# Fitting a nanobody to a Peribacillus C40 peptidase

How do you cover a hydrophobic patch while satisfying the polar groups around it? Our site, on a C40 family peptidase from Peribacillus, sets valines and isoleucines beside lysines, asparagines and an exposed strand edge. A binder that displaces water here has to replace the hydrogen bonds that water supplied. All the structures and effects on binding that follow are computed estimates, not measurements.

Here is the target: MEAASYHTKAIKVAKSELGTKYKTGGISSSGFDCSGLVKYSYQKAGKNLPRTAADIYKIGKKVKSVQKGDLMFFAPNEAKKPTHVAIYIGNNEFIHSSSSKGVSYAKTIIVIESQSILVRSVYNRRKSSLM

And our starting nanobody: EVQLLESGGGLVQPGGSLRLSCAASGFKSEESNDSWVRQAPGKGPEWVSGINSDGPETYYADSVKGRFTISRDNSKNTLYLQMNSLRAEDTAVYYCARVVLDPDDSLRIYRGQGTLVTVSS

Computed backbone of the complex, before any changes:
């Protein structure tokens, strides 16, 4: 899949897993950990990602502003070694697999005030096709 | 330096309208995801409405859909919240919030001091 819709399809895949339980090491619909959900979602959209949050961060590209499909990395101790990763889906929301709720939504603004969050893109961010 | 200044709050009767403004400096509106957040007395913060950095899409909490309209004037670097059909439960301090990426990839949130909206007979 070479279309500019990698992020659209990845978001759709992640949303289809709402409610799926958290499972350490999980990479499928039987259970996901944080990076497992992200990897699964993007793999179904045609983009292979590394297995861990930290390795996904390393291959990600810097962006100027957060957009749908970008990845939010939770990096305690400000060492830029993320231990959790989520997909930003717009509307002040992200989707992730959390140990307490499994695949679920959360509000971006609420978590920014209490956690250090880094953002990278793992897909081609195309300009509007209206030109 | 980022500065946000809310204005337009006040006392209004139920069913009335107010327009809140948030004048921003230090960042261009098209580089930020902007939101209105409110905090009623004795309650935690509640996200009300947002507009993304990359498009005209607007978003609303269910409690305000159909009554509130967020907008942004990029030439004035100003965010607005048009509030119609106000109810007593809309009484709160309203803050604009601007979420940006710093050059080091970190998300930052900036918000102003707030403007009080009181809906009462």
């Amino acid at each position: 899949m070479e279309a500019a819709s990698y992020h659209t399809k990845a978001i759709k895949v992640a949303k289809s897993e709402l409610g799926t339980k958290y499972k350490t090491g999980g990479i499928s619909s039987s259970g996901f950990d944080c990076s497992g959900l992200v990897k699964y979602s993007y793999q179904k959209a045609g983009k292979n990602l590394p297995r861990t949050a930290a390795d996904i961060y390393k291959i990600g590209k810097k962006v100027k502003s957060v957009q749908k499909g970008d990845l939010m990395f939770f990096a305690p101790n400000e060492a830029k070694k993320p231990t959790h990763v989520a997909i930003y889906i717009g509307n002040n929301e992200f989707i992730h697999s959390s140990s307490s709720k499994g695949v679920s939504y959360a509000k971006t603004i609420i978590v920014i005030e209490s956690q250090s969050i880094l953002v990278r893109s793992v897909y081609n961010r195309r300009k509007s096709s209206l030109m | 330096e980022v500065q946000l200044l809310e204005s337009g709050g006040g006392l209004v009767q139920p069913g009335g309208s107010l327009r809140l403004s948030c004048a921003a400096s230090g960042f261009k509106s098209e580089e930020s995801n902007d939101s209105w957040v409110r905090q009623a007395p004795g309650k935690g913060p509640e996200w009300v409405s947002g507009i993304n950095s990359d498009g005209p899409e607007t978003y609303y909490a269910d409690s305000v859909k159909g009554r509130f309209t967020i907008s942004r004037d990029n030439s004035k670097n100003t965010l607005y919240l048009q509030m119609n059909s106000l109810r007593a439960e809309d009484t709160a301090v309203y803050y604009c919030a601007r979420v940006v990426l710093d050059p080091d990839d970190s998300l930052r949130i900036y918000r102003g001091q707030g403007t009080l909206v009181t809906v009462s007979s």

Numbering runs sequentially along each chain, with no antibody scheme. At the outset, the nanobody's CDR3 pairs its backbone with target Ile117 and Val119 and lays hydrophobic side chains nearby. CDR1 and CDR2 meet the target loops carrying Val66, Lys68 and Asn91. Each round mutates the baseline, our best design so far, and is compared with it.

## Round 1: Asn52→Asp

Asn52→Asp, in CDR2, scores above the start and becomes the baseline. The asparagine only grazes target Lys68, Tyr88 and Asn91, whereas the aspartate rests against Gly90 and hydrogen-bonds to the Asn91 backbone. A carboxylate is a good acceptor, which may explain the gain. Elsewhere, binder Asn33, Ser35 and Val99 pick up target Asn92, while contacts such as binder Ser53's bond to target Ser65 lapse.

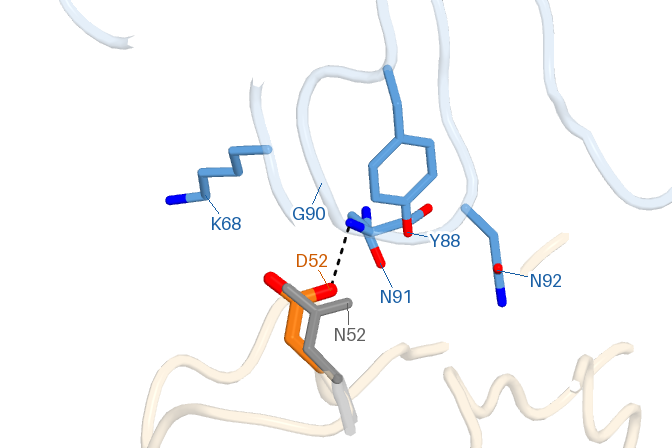
Asn52→Asp, with the old side chain gray, the new one orange, and target Lys68, Tyr88, Gly90 and Asn91 blue. The close-ups each come from a single predicted structure, whose polar contacts are dashed; the text follows the consensus of the predictions, so the two can differ.

## Round 2: Asn33→Arg, Asp105→Gly

With Asn33→Arg in CDR1 and Asp105→Gly in CDR3, the design scores far below the baseline. Arginine gains a hydrogen bond to target Tyr88 but gives up those to Val66 and Asn92. Glycine keeps the backbone bond to target Val119, yet loses the Arg120 salt bridge and the Lys62 contact. Either mutation could be responsible.

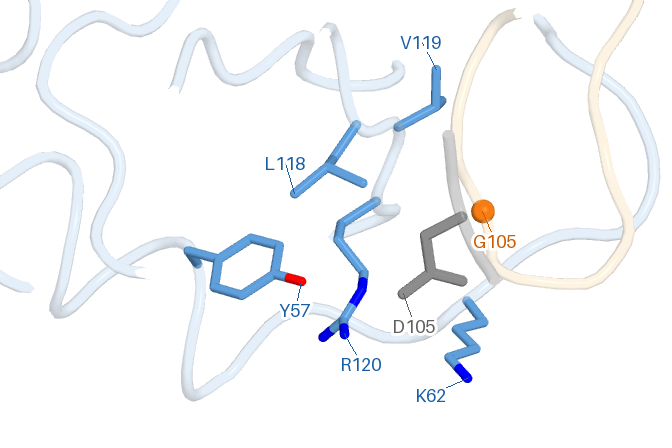
Asp105→Gly beside target Lys62, Val119 and Arg120.

## Round 3: Glu31→Gln, Asn33→Gln, Asp54→Ser

Combining Glu31→Gln and Asn33→Gln in CDR1 with Asp54→Ser in CDR2 is expected to give a much weaker binder. The variant cannot be placed reliably, so we reason from the baseline. There, Glu31 skims target Ser65, Asn33 bonds to the target's Val66 backbone, and Asp54 leans on target Gln67. Glutamine may be too long at 33, and losing acids near a lysine-rich loop may also hurt.

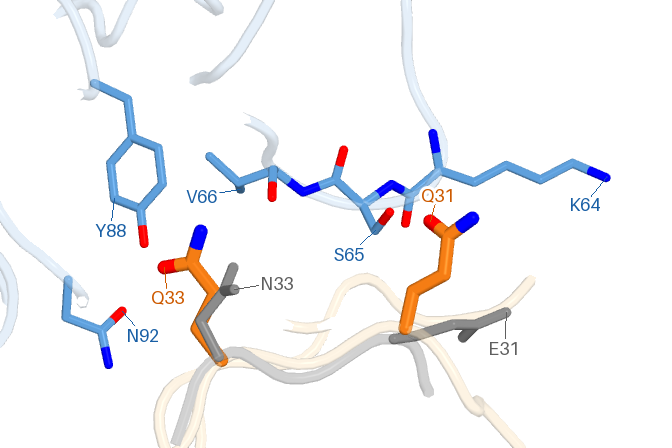
Asn33→Gln and Glu31→Gln, laid onto the baseline pose near target Ser65, Val66 and Asn92.

## Round 4: Glu31→Arg, Asp52→Ser, Asp54→Ser

Glu31→Arg, Asp52→Ser and Asp54→Ser together score far below the baseline, with no dependable binding geometry. They remove the side chains that meet target Gly90, Asn91 and Gln67. They also make the binder more positive near target Lys64 and Lys68, so repulsion is plausible.

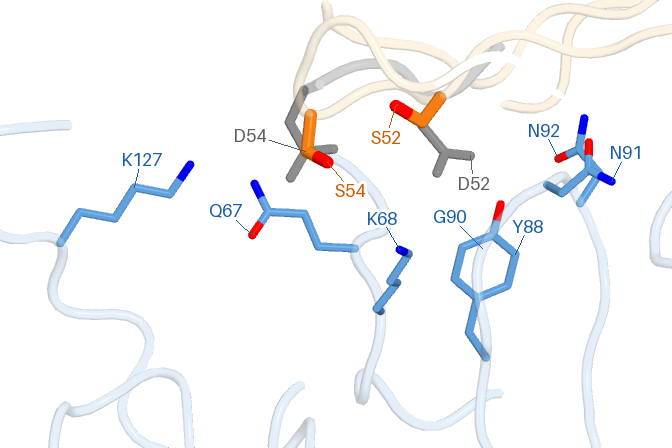
Asp52→Ser and Asp54→Ser, overlaid on the baseline pose by target Gln67, Lys68 and Asn91.

## Round 5: Gly50→Arg, Glu57→Asp, Ile109→Tyr

Next come Gly50→Arg and Glu57→Asp in CDR2, plus Ile109→Tyr in CDR3, and we expect a much weaker binder. Its placement is uncertain. Arginine may crowd target Asn91, and the shorter acid may miss Glu57's salt bridge to target Lys68. Tyrosine may also be too bulky where the binder's isoleucine meets the target's helical Ile109 and Ile112.

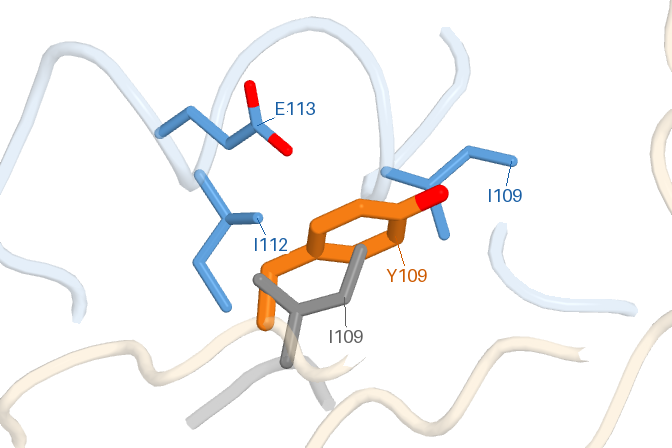
Binder Ile109→Tyr, set onto the baseline pose against target Ile109, Ile112 and Glu113.

## Round 6: Asp52→Lys

On its own, Asp52→Lys scores far below the baseline. No convincing complex emerges, but here we can blame a single position. Lysine's side chain cannot accept the hydrogen bond from the target's Asn91 backbone, and it probably brings positive charge close to target Lys68.

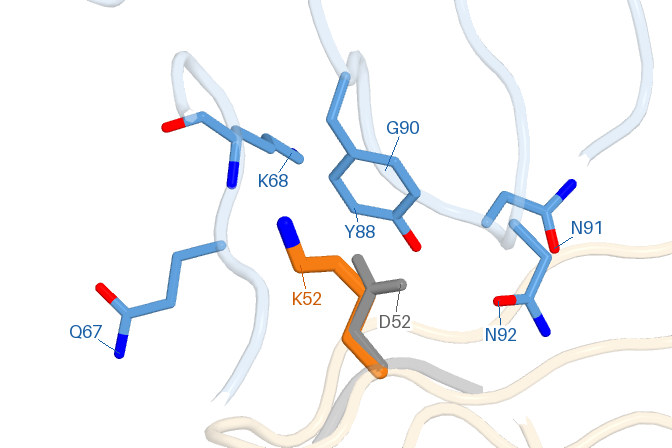
Asp52→Lys, superimposed on the baseline pose among target Lys68, Tyr88 and Asn91.

## Round 7: Pro103→Asp, Leu107→Ile

The CDR3 pair Pro103→Asp and Leu107→Ile is expected to make a stronger binder, and both carry forward. Position 103 only brushes target Lys62, before and after. Position 107 keeps its packing and backbone bond with target Ile117, while exchanging Ile112 for Thr108 and Val119. Beta-branched isoleucine suits strand pairing, and an acid may suit the nearby lysine, but we cannot divide the credit.

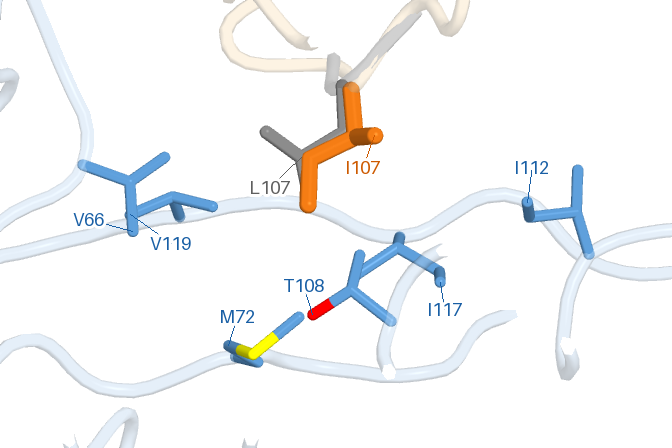
Leu107→Ile amid target Thr108, Ile112, Ile117 and Val119.

## Round 8: Asp52→Ser, Leu101→Ser

Put Asp52→Ser with Leu101→Ser, and the design scores far below the baseline, its position on the target unresolved. Leu101, in CDR3, normally covers target Val63, Ser65, Val66 and Val119. A small polar serine probably leaves those valines exposed, while serine at 52 may fall short of the target's Asn91 backbone.

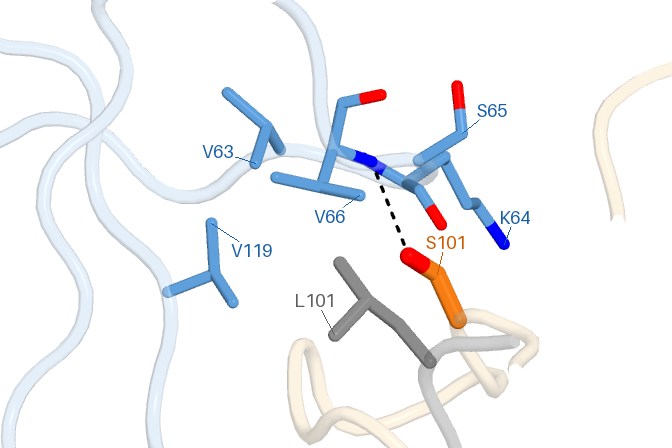
Leu101→Ser with target Val63, Ser65, Val66 and Val119.

## Round 9: Asn33→Tyr

Asn33→Tyr alone is expected to give a much weaker binder. In the baseline, asparagine bonds to the target's Val66 backbone, and its own backbone bonds to target Asn92. We have no trustworthy structure for the variant, but an aromatic ring seems unlikely to fit where that compact amide sits.

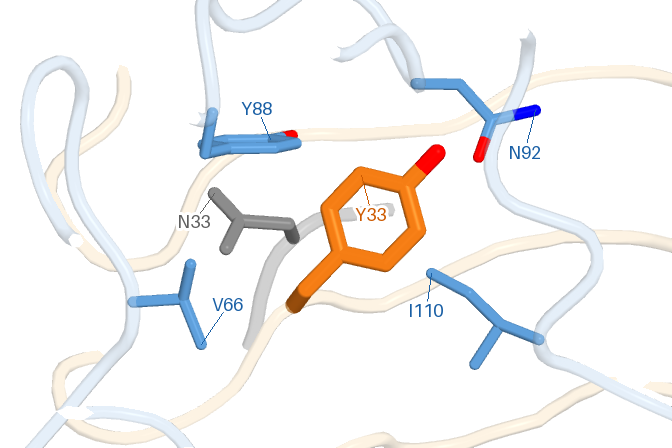
Asn33→Tyr near target Val66, Tyr88 and Asn92.

## Round 10: Ser35→Gly, Asp105→Glu, Ile109→Leu

Ser35→Gly in CDR1, joined by Asp105→Glu and Ile109→Leu, scores above the baseline, and we keep all three. Gly35 gives up a hydrogen bond to target Asn92. Glu105 retains its links to target Lys62, Val119 and Arg120 and reaches Tyr57, packing and hydrogen-bonding there. Leu109 adds target Glu113 to its helix contacts.

The neighbours adjust too: binder Asn33 trades target Asn92 for Tyr88, and the binder's framework Trp47 bonds to target Asn91. Any of these shifts could contribute.

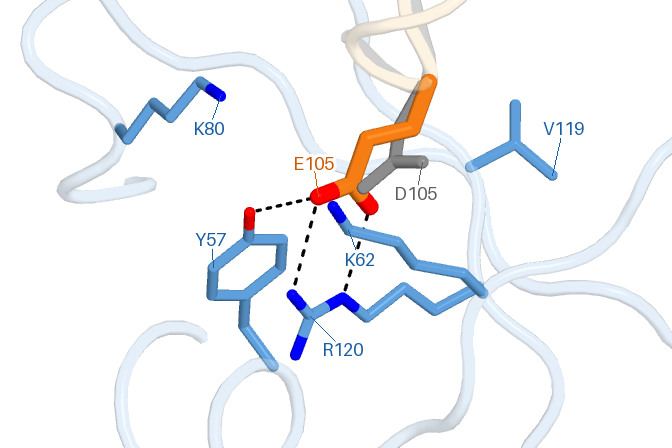
Asp105→Glu alongside target Tyr57, Lys62, Val119 and Arg120.

## Round 11: Glu31→Arg, Asp52→Ser

A design carrying Glu31→Arg and Asp52→Ser scores far below the baseline and finds no clear docking position. Glu31 makes only glancing contact with target Lys64 and Ser65, while Asp52 by now bonds to both target Tyr88 and the Asn91 backbone. Losing that acceptor is a likely cost, though arginine near a lysine could add to it.

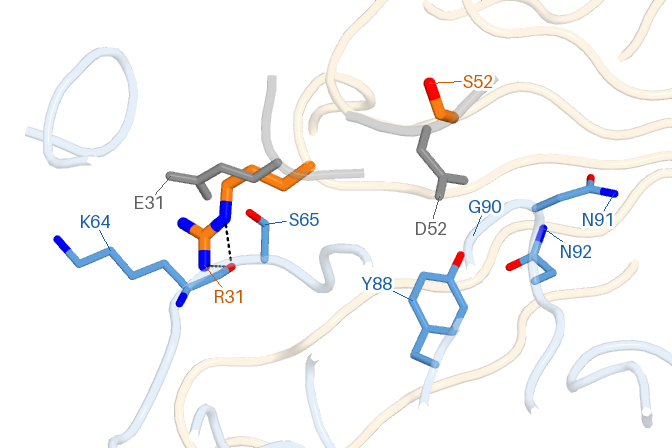
Asp52→Ser and Glu31→Arg with target Lys64, Ser65, Tyr88 and Asn91.

## Round 12: Asp104→Gln

From Asp104→Gln, in CDR3, we expect a weaker binder. The aspartate has no consistent partner, and glutamine merely grazes target Leu118. Farther away, binder Asn33 and Trp47 lose their bonds to target Tyr88 and Asn91 as other contacts form. The local contacts do not explain the drop, though lost attraction to target Lys80 is possible.

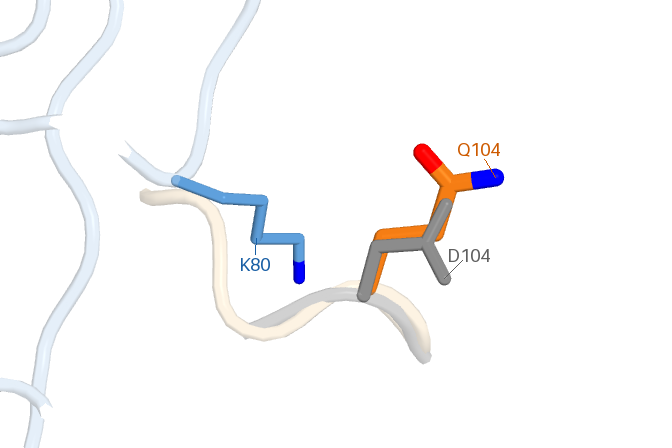
Asp104→Gln and target Lys80.

## Round 13: Asp54→Ser, Glu105→Gly, Ser106→Asp

Together, Asp54→Ser, Glu105→Gly and Ser106→Asp score far below the baseline. Position 106 in CDR3, previously at the fringe, gains a salt bridge to target Lys80 and packs against Leu118. However, Ser54 lets go of target Gln67, and Gly105 loses target Tyr57, Lys62 and Arg120, keeping only its backbone bond. The new bridge apparently cannot compensate, and glycine may also loosen the loop.

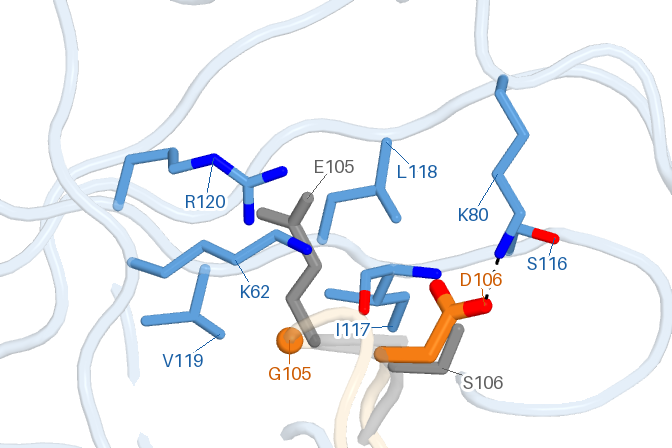
Glu105→Gly and Ser106→Asp facing target Lys62, Lys80, Leu118 and Arg120.

## Round 14: Asp52→Ile, Leu101→Asn, Glu105→Leu

With Asp52→Ile, Leu101→Asn and Glu105→Leu, a much weaker binder is expected. The modelled arrangement is unreliable, but each swap looks mismatched. Hydrocarbon replaces the acids that bond to target Tyr88, Asn91 and Arg120, while a polar amide replaces the leucine over the target's valines.

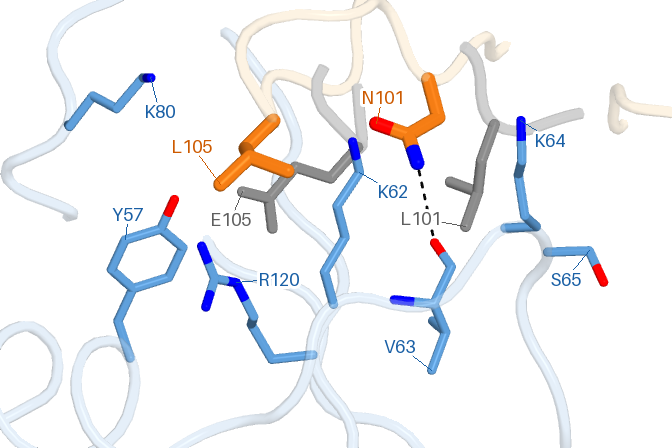
Glu105→Leu and Leu101→Asn by target Tyr57, Val63 and Arg120.

## Round 15: Glu105→Asp

The reversal Glu105→Asp scores about level with the baseline, so glutamate stays. Aspartate loses target Tyr57 but retains Lys62, the Val119 backbone bond and the Arg120 salt bridge. The tyrosine contact therefore seems dispensable, and the gain in round 10 probably owes more to Gly35, Leu109 or both.

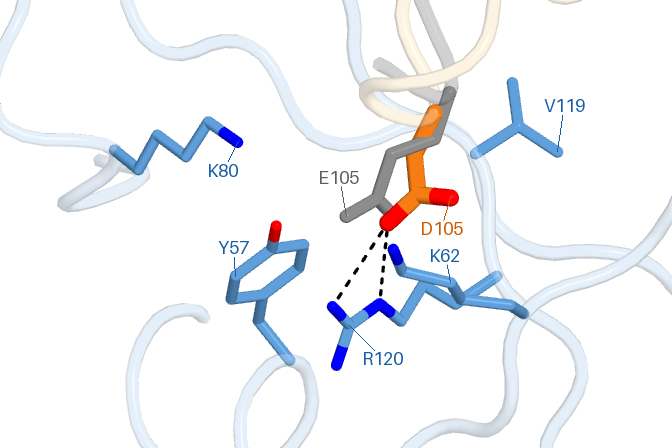
Glu105→Asp next to target Tyr57, Lys62 and Arg120.

## Round 16: Asn33→Ser, Asp52→Ser, Pro56→Ser

Asn33→Ser, Asp52→Ser and Pro56→Ser leave the design scoring far below the baseline, without a well-defined complex. Serine can hydrogen-bond, but may be too short to preserve the links from positions 33 and 52 to target Val66, Tyr88 and Asn91. Pro56 has no lasting target contact, though it may help shape CDR2.

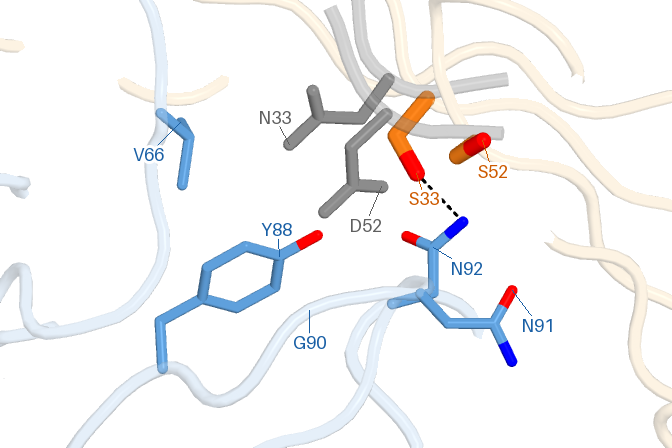
Asn33→Ser and Asp52→Ser around target Val66, Tyr88 and Asn91.

## Round 17: Tyr59→Leu, Leu101→His, Glu105→Gln

The variant with Tyr59→Leu, Leu101→His and Glu105→Gln is expected to be a much weaker binder, and how it would sit is unclear. CDR2 loses the ring that rests on target Asn91, and histidine brings polarity to the target's valine patch. Glutamine keeps glutamate's size but lacks the charge for a salt bridge with target Arg120. Each could matter.

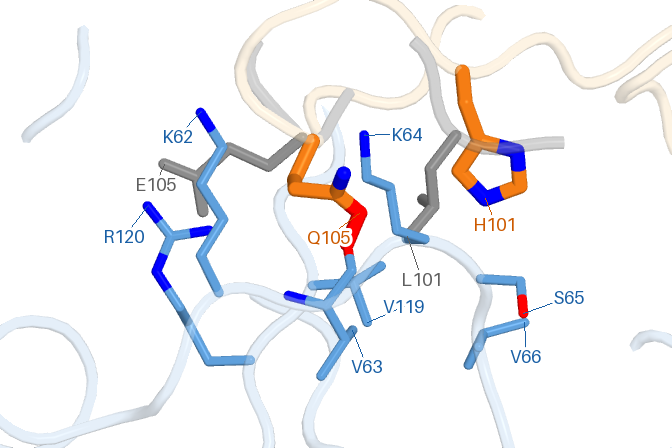
Glu105→Gln and Leu101→His opposite target Val63, Val66, Val119 and Arg120.

## Round 18: Asn33→Asp, Ser53→Tyr, Leu101→Pro

Asn33→Asp, Ser53→Tyr and Leu101→Pro score far below the baseline as a group, and give no credible binding mode. Aspartate lacks the amide donor that presumably serves the target's Val66 backbone. Tyrosine adds bulk where CDR2 only skirts target Ser65 and Val66, and proline may bend CDR3 while covering less of the valine patch.

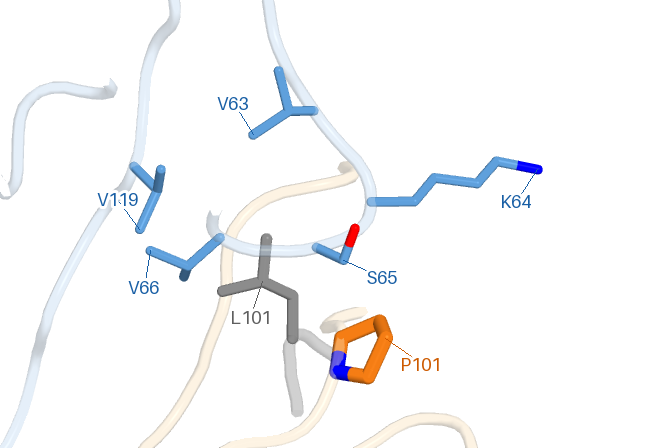
Leu101→Pro with target Val63, Val66 and Val119.

## What this target wants from a binder

The best design comes from round 10 and scores far above the start. It carries Ser35→Gly, Asn52→Asp, Pro103→Asp, Asp105→Glu, Leu107→Ile and Ile109→Leu.

Here is its sequence: EVQLLESGGGLVQPGGSLRLSCAASGFKSEESNDGWVRQAPGKGPEWVSGIDSDGPETYYADSVKGRFTISRDNSKNTLYLQMNSLRAEDTAVYYCARVVLDDDESIRLYRGQGTLVTVSS

Its interface is predicted with confidence.

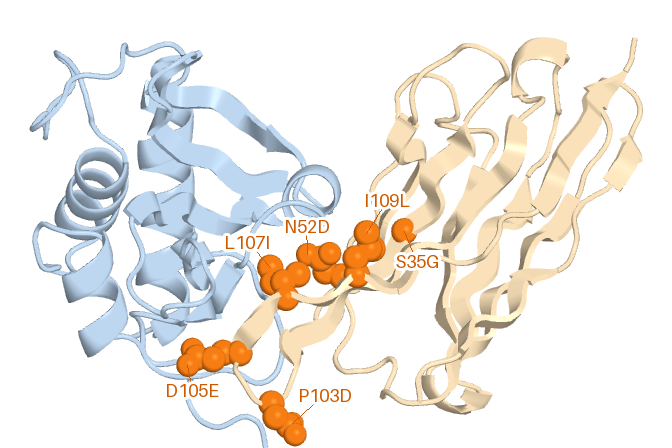
The whole final complex, with the target pale blue, the binder pale orange and side chains that differ from the start as orange spheres.

The predictions favor aliphatic side chains in CDR3: Leu101 over the target's valines, Ile107 against target Ile112, Ile117 and Val119, and Leu109 on the adjoining helix. Backbone bonds from binder positions 105 and 107 hold this loop along the target strand.

Around that core, they favor well-fitted polar groups. Binder Asn33 offers a compact amide to target Val66 and Tyr88, and binder Asp52 accepts hydrogen bonds from target Tyr88 and Asn91. Single mutations support both choices. At binder position 105, either acid serves target Arg120, and at 104 aspartate is preferred to glutamine. Binder Trp47, Asp54, Glu57, Tyr59 and Val99 complete the interface, though none is tested alone.

The predictions argue most directly against lysine at binder position 52 and tyrosine at 33. On the less certain evidence of combined mutations, they also discourage polar residues or proline at 101, an uncharged residue at 105, and stripping acids from the loops that face the target's lysines.